# Side-chain preferences of a minibinder against a MarR family regulator

The binder covered a mostly helical surface on a DNA-binding MarR family transcriptional regulator from Alphaproteobacteria. Threonines and valines formed the middle of this surface, and charged residues, most of them basic, lined its edges.

Target sequence: MTPNHEAVTEESRFLSMAGYLLRRCHQIGVAIFLDECRASDLTPLQFSVLSALDGFGPMDQARIGGVAALDRTTIVVVLTKLEERGLITREPSDKDKRAKIVSITDTGRQILADVMPNVEESQRRLLGPLNVREQAQLIALLGKLAEANNRLSRAPHRLP

Starting minibinder, 64 residues: SSKEEEIKAILRDLIRQLEENDFKEPSPEVKKQIEKAVGLAKNGTPAAKKLLNELMDLYESINQ

The two are predicted to dock like this:
Amino acid sequence: MTPNHEAVTEESRFLSMAGYLLRRCHQIGVAIFLDECRASDLTPLQFSVLSALDGFGPMDQARIGGVAALDRTTIVVVLTKLEERGLITREPSDKDKRAKIVSITDTGRQILADVMPNVEESQRRLLGPLNVREQAQLIALLGKLAEANNRLSRAPHRLP
Amino acid sequence: SSKEEEIKAILRDLIRQLEENDFKEPSPEVKKQIEKAVGLAKNGTPAAKKLLNELMDLYESINQ
């Protein structure tokens, strides 16, 4: 006697829910990133913050949080760890002494350059089961969901 | 040194709170305490900084 395939599928309907699949894929993506980028000792969140600073230039802490879609406490932790490694600096703003302007250092830019091939490989491994058309379609659909529901996030994305 | 022991006690307590919460999203109150603890300890003694790094590593892992 072989099990009824439809009965197993019905008992496990949550396995096909988008929320569940998103959580699984996120966990897999983090694991692949850490594996490929181990030599850099960067986490995905640290990479995102360095990339934002490299791409958009110096920004205050709130703007970094908006670009990277990270809440305030997470940004405080990530910036502290990056500063301890000498990958960023913080200076009082000339316009508002209470605000700190964060800049990537030359060491930070070098680490980004060194890790970028590994980050690209991590993305290739994550998306590798999909063909080129499917990869483009997934990225477009994820972007559509993220943009349409942005205000529901605890850390909404905002361009600098 | 009394202040150093106080800072280390705060850090140990926050680490315990994150662990007892099964590494779930911390409350807004705990998040504020973490931010304050970072400010207190980031320029502290090596022992305080070691505990701070343990707390920060734990917090970042929750938010990956």

The binder's second and third helices lay against the target helix that includes Arg72 through Lys81. A binder loop reached target Arg154, and the binder's C-terminal end approached target His26, Thr43, Leu45 and Gln46. All structures and outcomes here were computed, and none has been tested experimentally. Each round was compared with the reference, the best design up to that point.

## Round 1: M56E

M56E was predicted to be detrimental to binding relative to the starting design, which remained the reference. Met56, in the binder's third helix, packed against target Val77, Thr80 and Lys81, and glutamate touched the same residues. Placing a charge against this largely nonpolar patch probably cost more than the nearby lysine could repay.

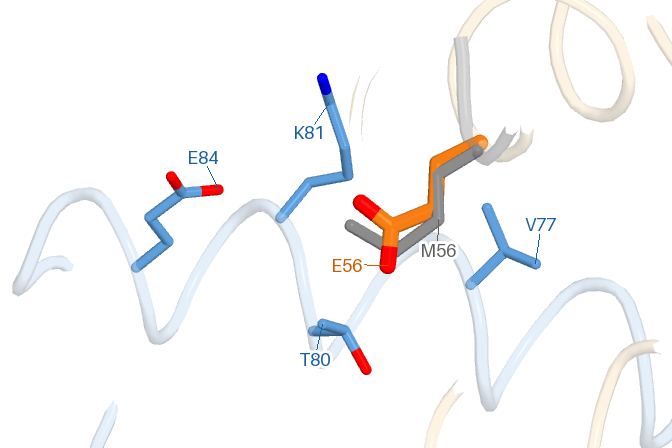
M56E, with the old side chain in gray, the new one in orange, and target Val77, Thr80, Lys81 and Glu84 in blue. These views use one predicted model apiece and draw its polar contacts as dashes; only those that persist from model to model count as bonds in the text.

## Round 2: Y59F

The computed affinity of the Y59F variant came out ahead, and it became the reference. Both rings, projecting from the binder's third helix, rested on target Thr73, Thr74 and Val77. The tyrosine hydroxyl may have been a burden, shielded from water without a good hydrogen-bond partner.

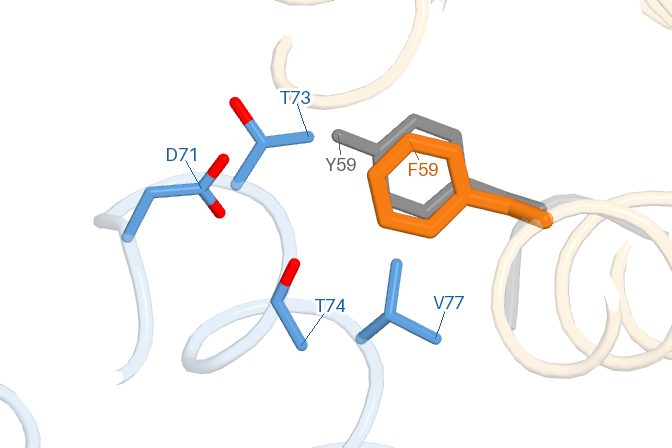
Y59F beside target Asp71, Thr73, Thr74 and Val77.

## Round 3: Q64Y

With Q64Y engineered in, the binder was modelled as a tighter partner, and the mutation was kept. The binder's terminal glutamine had made a backbone hydrogen bond with target His26 and touched Val30. Tyrosine preserved that bond and lay across target Val30, Thr43 and Leu45, so broader packing plausibly explained the gain.

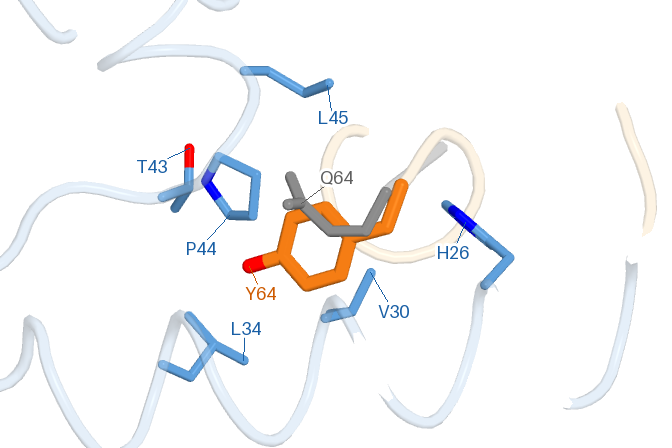
Q64Y among target His26, Val30, Thr43 and Leu45.

## Round 4: E25G

E25G made the design a far looser binder in the prediction and was dropped. Binder Glu25 reached from a loop to lie against target Arg154 in a salt bridge, whereas glycine held no lasting contact. Binder Glu60 also lost its packing against target Leu45. The missing side chain and a more flexible loop could both have contributed.

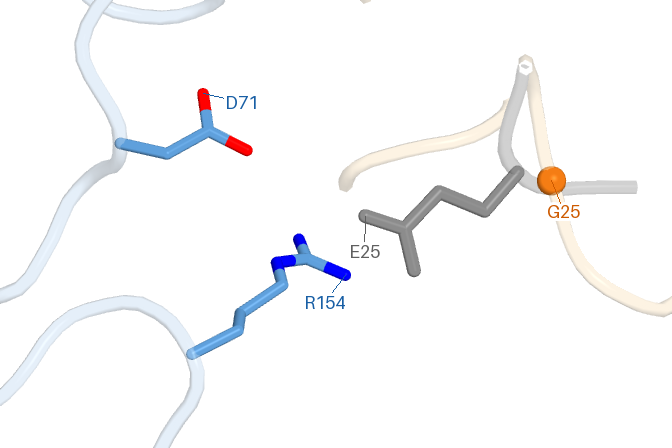
E25G near target Asp71 and Arg154.

## Round 5: I34W

I34W was expected to be highly detrimental to binding, so the reference stood. Ile34, in the binder's second helix, sat against target Thr73. The tryptophan variant could not be placed reliably on the target, leaving its contacts unknown. The indole was possibly too large for the space.

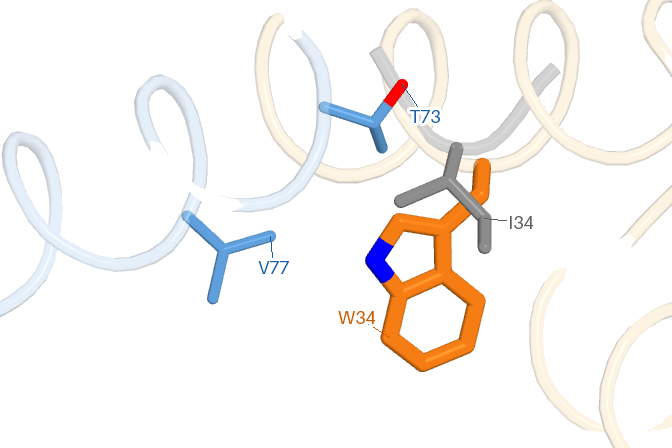
I34W laid onto the earlier design's pose, with target Thr73 and Val77.

## Round 6: M56I

Set against the reference, the predicted affinity of M56I came out far behind, and it was not kept. Isoleucine still met target Val77, Thr80 and Lys81, but binder Glu60 lost its salt bridge to that lysine. Hydrophobicity alone seemed insufficient here, and flexible methionine may have fitted where a branched side chain could not settle.

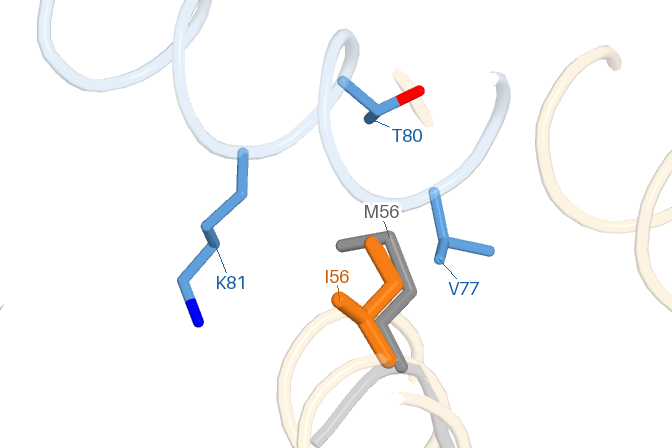
M56I against target Val77, Thr80 and Lys81.

## Round 7: K31H and F59Y

Carrying K31H and F59Y, the binder was predicted to be a much looser partner, and neither was retained. In the binder's second helix, histidine gave up the Lys31 salt bridge to target Asp71, while staying against target Thr73 and forming a backbone hydrogen bond with it. Binder Tyr59 touched the same residues as phenylalanine. Round 2 suggested that the restored hydroxyl carried some cost, but the two shares could not be separated.

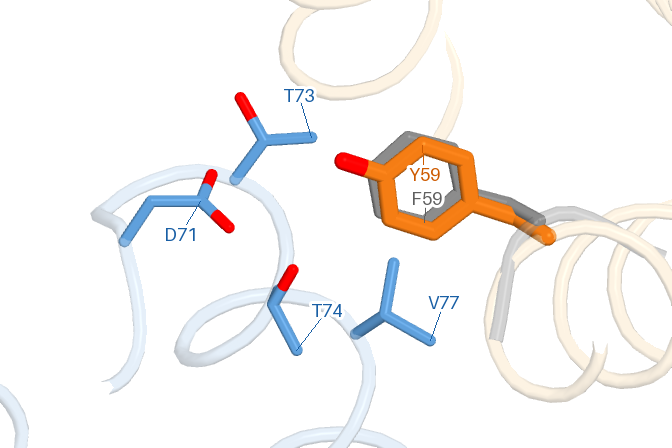
F59Y beside target Asp71, Thr73, Thr74 and Val77.

## Round 8: K31Q and M56D

K31Q with M56D gave a far looser binder in the model, and the pair was discarded. No dependable bound arrangement emerged. One mutation removed the charge that paired with target Asp71, and the other put a short acid where methionine had covered target Val77, Thr80 and Lys81. Either or both could have been responsible.

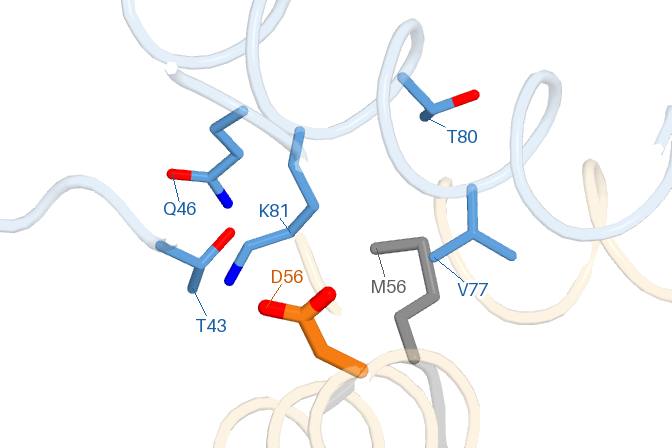
M56D with target Thr43, Gln46, Val77, Thr80 and Lys81.

## Round 9: E25Y and K42A

E25Y and K42A together were computed to be detrimental to binding, leaving the reference unchanged. Binder Tyr25 lay against target Arg154 and hydrogen-bonded to Asp71, but could not form the salt bridge. Binder Lys42, in the second helix, had only grazed target Thr80, and alanine made no persistent contact. The lost charge pair was a plausible cause, though this round did not isolate it.

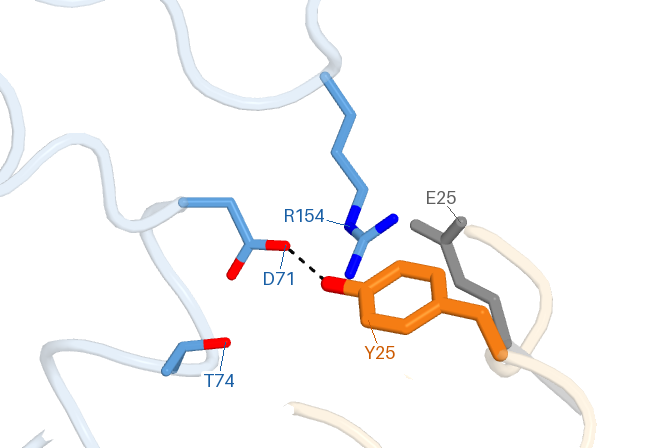
E25Y near target Asp71, Thr74 and Arg154.

## Round 10: E25L

The modelled affinity of E25L came out behind the reference, and it was set aside. Leucine kept the packing against target Arg154 without the salt bridge. Since glycine had fared much worse, binder position 25 appeared to benefit both from a side chain lying along the arginine and from a negative charge.

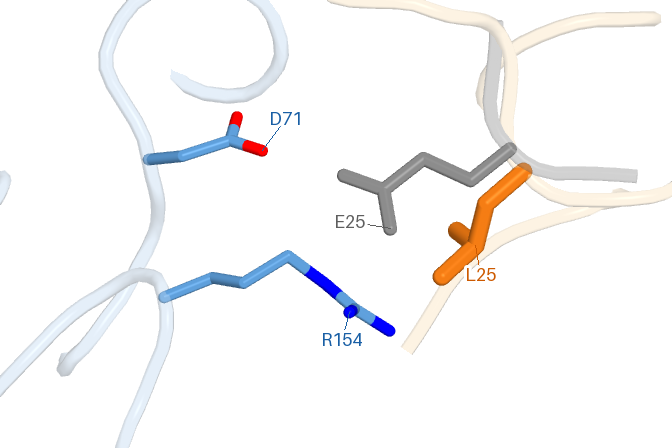
E25L near target Asp71 and Arg154.

## Round 11: K42V

With K42V built in, the binder was predicted to be an essentially unchanged partner, and the reference kept its lysine. Binder Lys42 had brushed target Thr80, while valine made similarly faint contact with target Thr80 and Glu84. This peripheral position seemed to contribute little in either form.

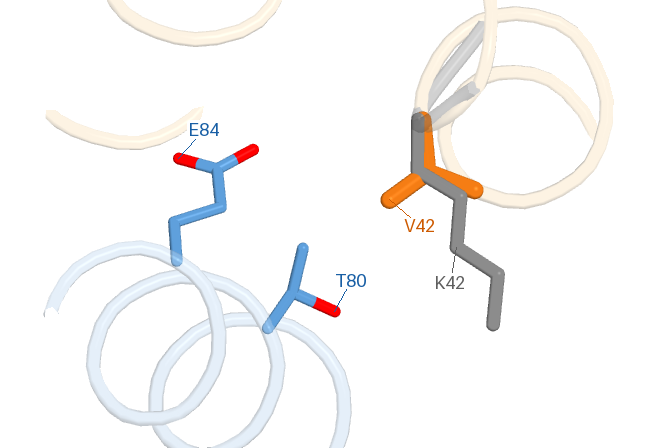
K42V beside target Thr80 and Glu84.

## Round 12: N63M

N63M was predicted to make a tighter binder and joined the reference. Asn63, at the end of the binder's third helix, had hydrogen-bonded to target Arg154. Methionine exchanged that bond for glancing contacts with target Leu45, Asp71, Thr74 and Arg154. Such light contacts did not clearly explain the improvement.

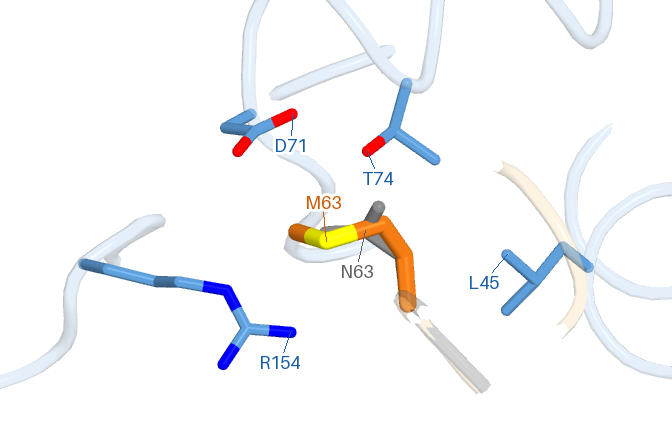
N63M among target Leu45, Asp71, Thr74 and Arg154.

## Round 13: V38I and E60F

V38I with E60F was expected to be strongly detrimental to binding, and neither was carried forward. Val38, in the binder's second helix, had packed against target Val76 and Thr80. Glu60, in its third, had hydrogen-bonded to target Thr43 and Gln46 and paired with Lys81. The variant had no reliable placement. Phenylalanine could not supply those polar bonds, but crowding by isoleucine was also possible.

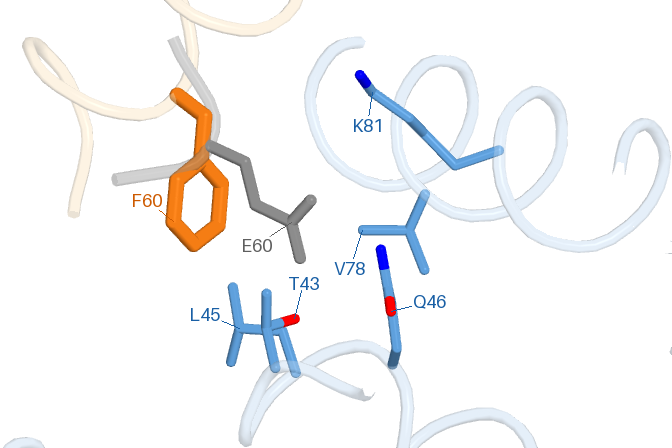
E60F with target Thr43, Leu45, Gln46, Val78 and Lys81.

## Round 14: F23G and Y64Q

The computed affinity of the variant with F23G and Y64Q came out ahead, and both entered the reference. Binder loop position 23 had no stable target contact before or after. The restored Gln64 kept the backbone hydrogen bond with target His26 and the packing against Leu45, but gave up Val30, Thr43 and Pro44. Elsewhere, binder Lys42 gained a salt bridge to target Glu83, and binder Glu25 no longer sat close to the like charge of target Asp71.

Because tyrosine had beaten glutamine in round 3, glycine may have helped by letting the loop adjust. It was never tried alone, however, and the background had changed since then.

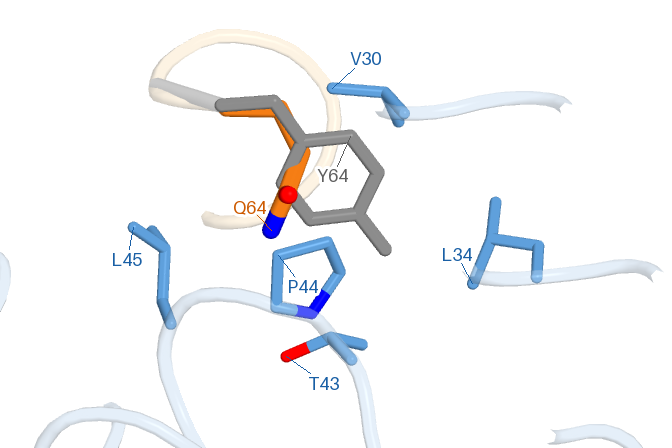
Y64Q among target Val30, Leu34, Thr43, Pro44 and Leu45.

## Round 15: E60P

Engineering in E60P gave the target a far looser predicted partner, and the reference stood. The model found no trustworthy complex. Proline could not reproduce the glutamate's bonds to target Thr43, Gln46 and Lys81, and it probably distorted the binder's third helix as well.

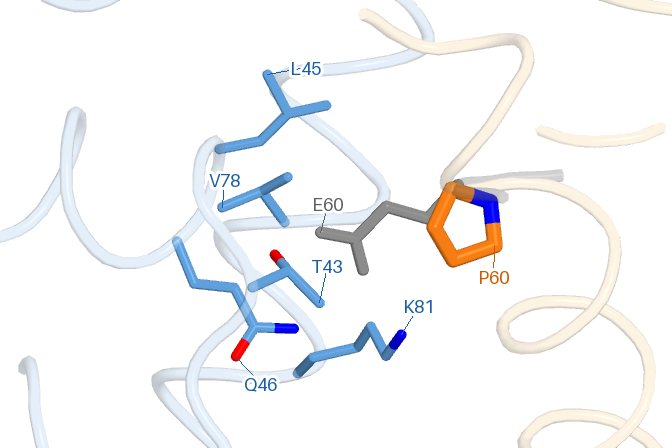
E60P laid onto the earlier design's pose, with target Thr43, Leu45, Gln46, Val78 and Lys81.

## Round 16: K31L

K31L made a looser binder in the prediction and was not adopted. Leucine stayed against target Thr73 and added a backbone hydrogen bond there, but lost the salt bridge to target Asp71. Binder Glu35 also parted from target Thr73, and binder Lys42 from target Glu83, although binder Gln64 gained contact with target Val30. Together with the histidine and glutamine variants, this suggested that the positive charge mattered.

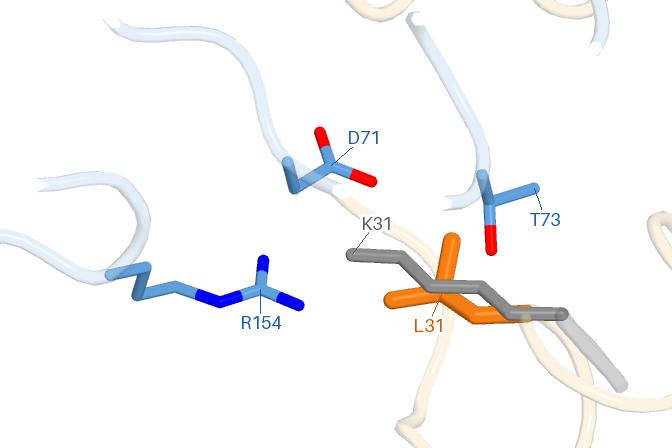
K31L near target Asp71, Thr73 and Arg154.

## Round 17: E35S

E35S was modelled as detrimental to binding, so glutamate stayed. Glu35, in the binder's second helix, lay across target Arg72, Thr73 and Val76, forming a salt bridge with the arginine and a hydrogen bond with the threonine. Serine kept only the hydrogen bond, presumably lacking the reach and charge for the rest. Binder Lys31 gained a backbone hydrogen bond with target Thr73, but binder Glu25 again neared target Asp71, and the bridge to target Glu83 disappeared.

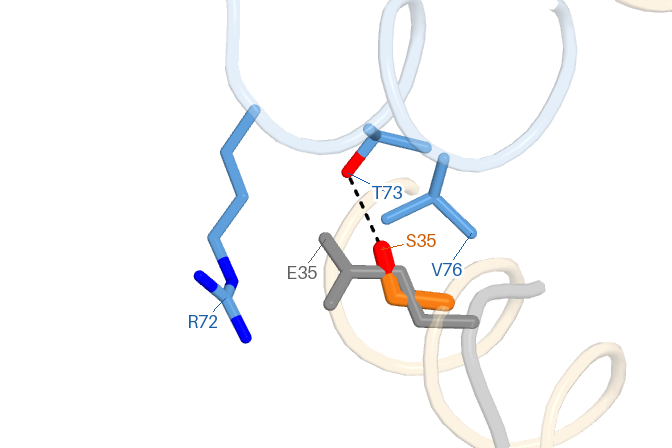
E35S beside target Arg72, Thr73 and Val76.

## Round 18: F59L

The predicted affinity of F59L came out far behind the reference, and phenylalanine was retained. The ring had covered target Thr73, Thr74 and Val77, whereas the leucine variant could not be positioned with confidence. The site appeared to need a broad aromatic face, which both phenylalanine and tyrosine offered.

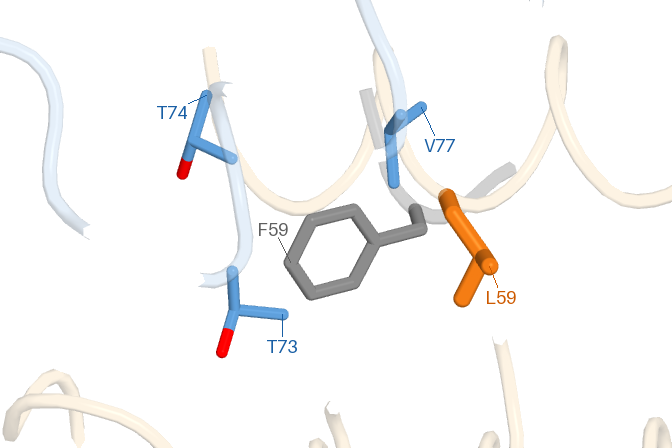
F59L with target Thr73, Thr74 and Val77.

## The resulting design

The best design overall came from round 14 and ranked far above the start in predicted binding. It carried F23G, Y59F and N63M, with position 64 back at its original glutamine.

Final sequence: SSKEEEIKAILRDLIRQLEENDGKEPSPEVKKQIEKAVGLAKNGTPAAKKLLNELMDLFESIMQ

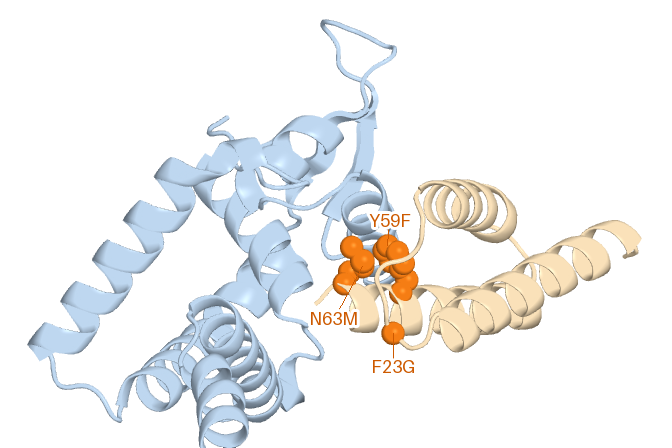
The whole final complex, with the target in pale blue, the binder in pale orange and the side chains that differ from the start as orange spheres.

## What this target wants from a binder

The predictions favored a closely fitted nonpolar center over target Thr73, Thr74, Val77 and Thr80. On the binder, that meant phenylalanine at 59, flexible methionine at 56 and isoleucine at 34. Binder Val38 extended this packing but was never varied alone.

Around the center, they favored complementary charges: binder Glu25 for target Arg154, binder Lys31 for target Asp71, and binder Glu35 for target Arg72. Binder Glu60 also appeared suited to target Thr43, Gln46 and Lys81, though the evidence came only from proline and a double mutation. At the binder's edges, methionine was preferred to asparagine at 63, position 42 tolerated valine, and Gly23 with Gln64 was favored as a pair, although tyrosine at 64 had helped earlier.

The predictions argued against neutralizing the binder's charges at 25, 31 and 35, and against an acid or isoleucine at 56, tryptophan at 34, proline at 60, and either a hydroxyl or the loss of the ring at 59.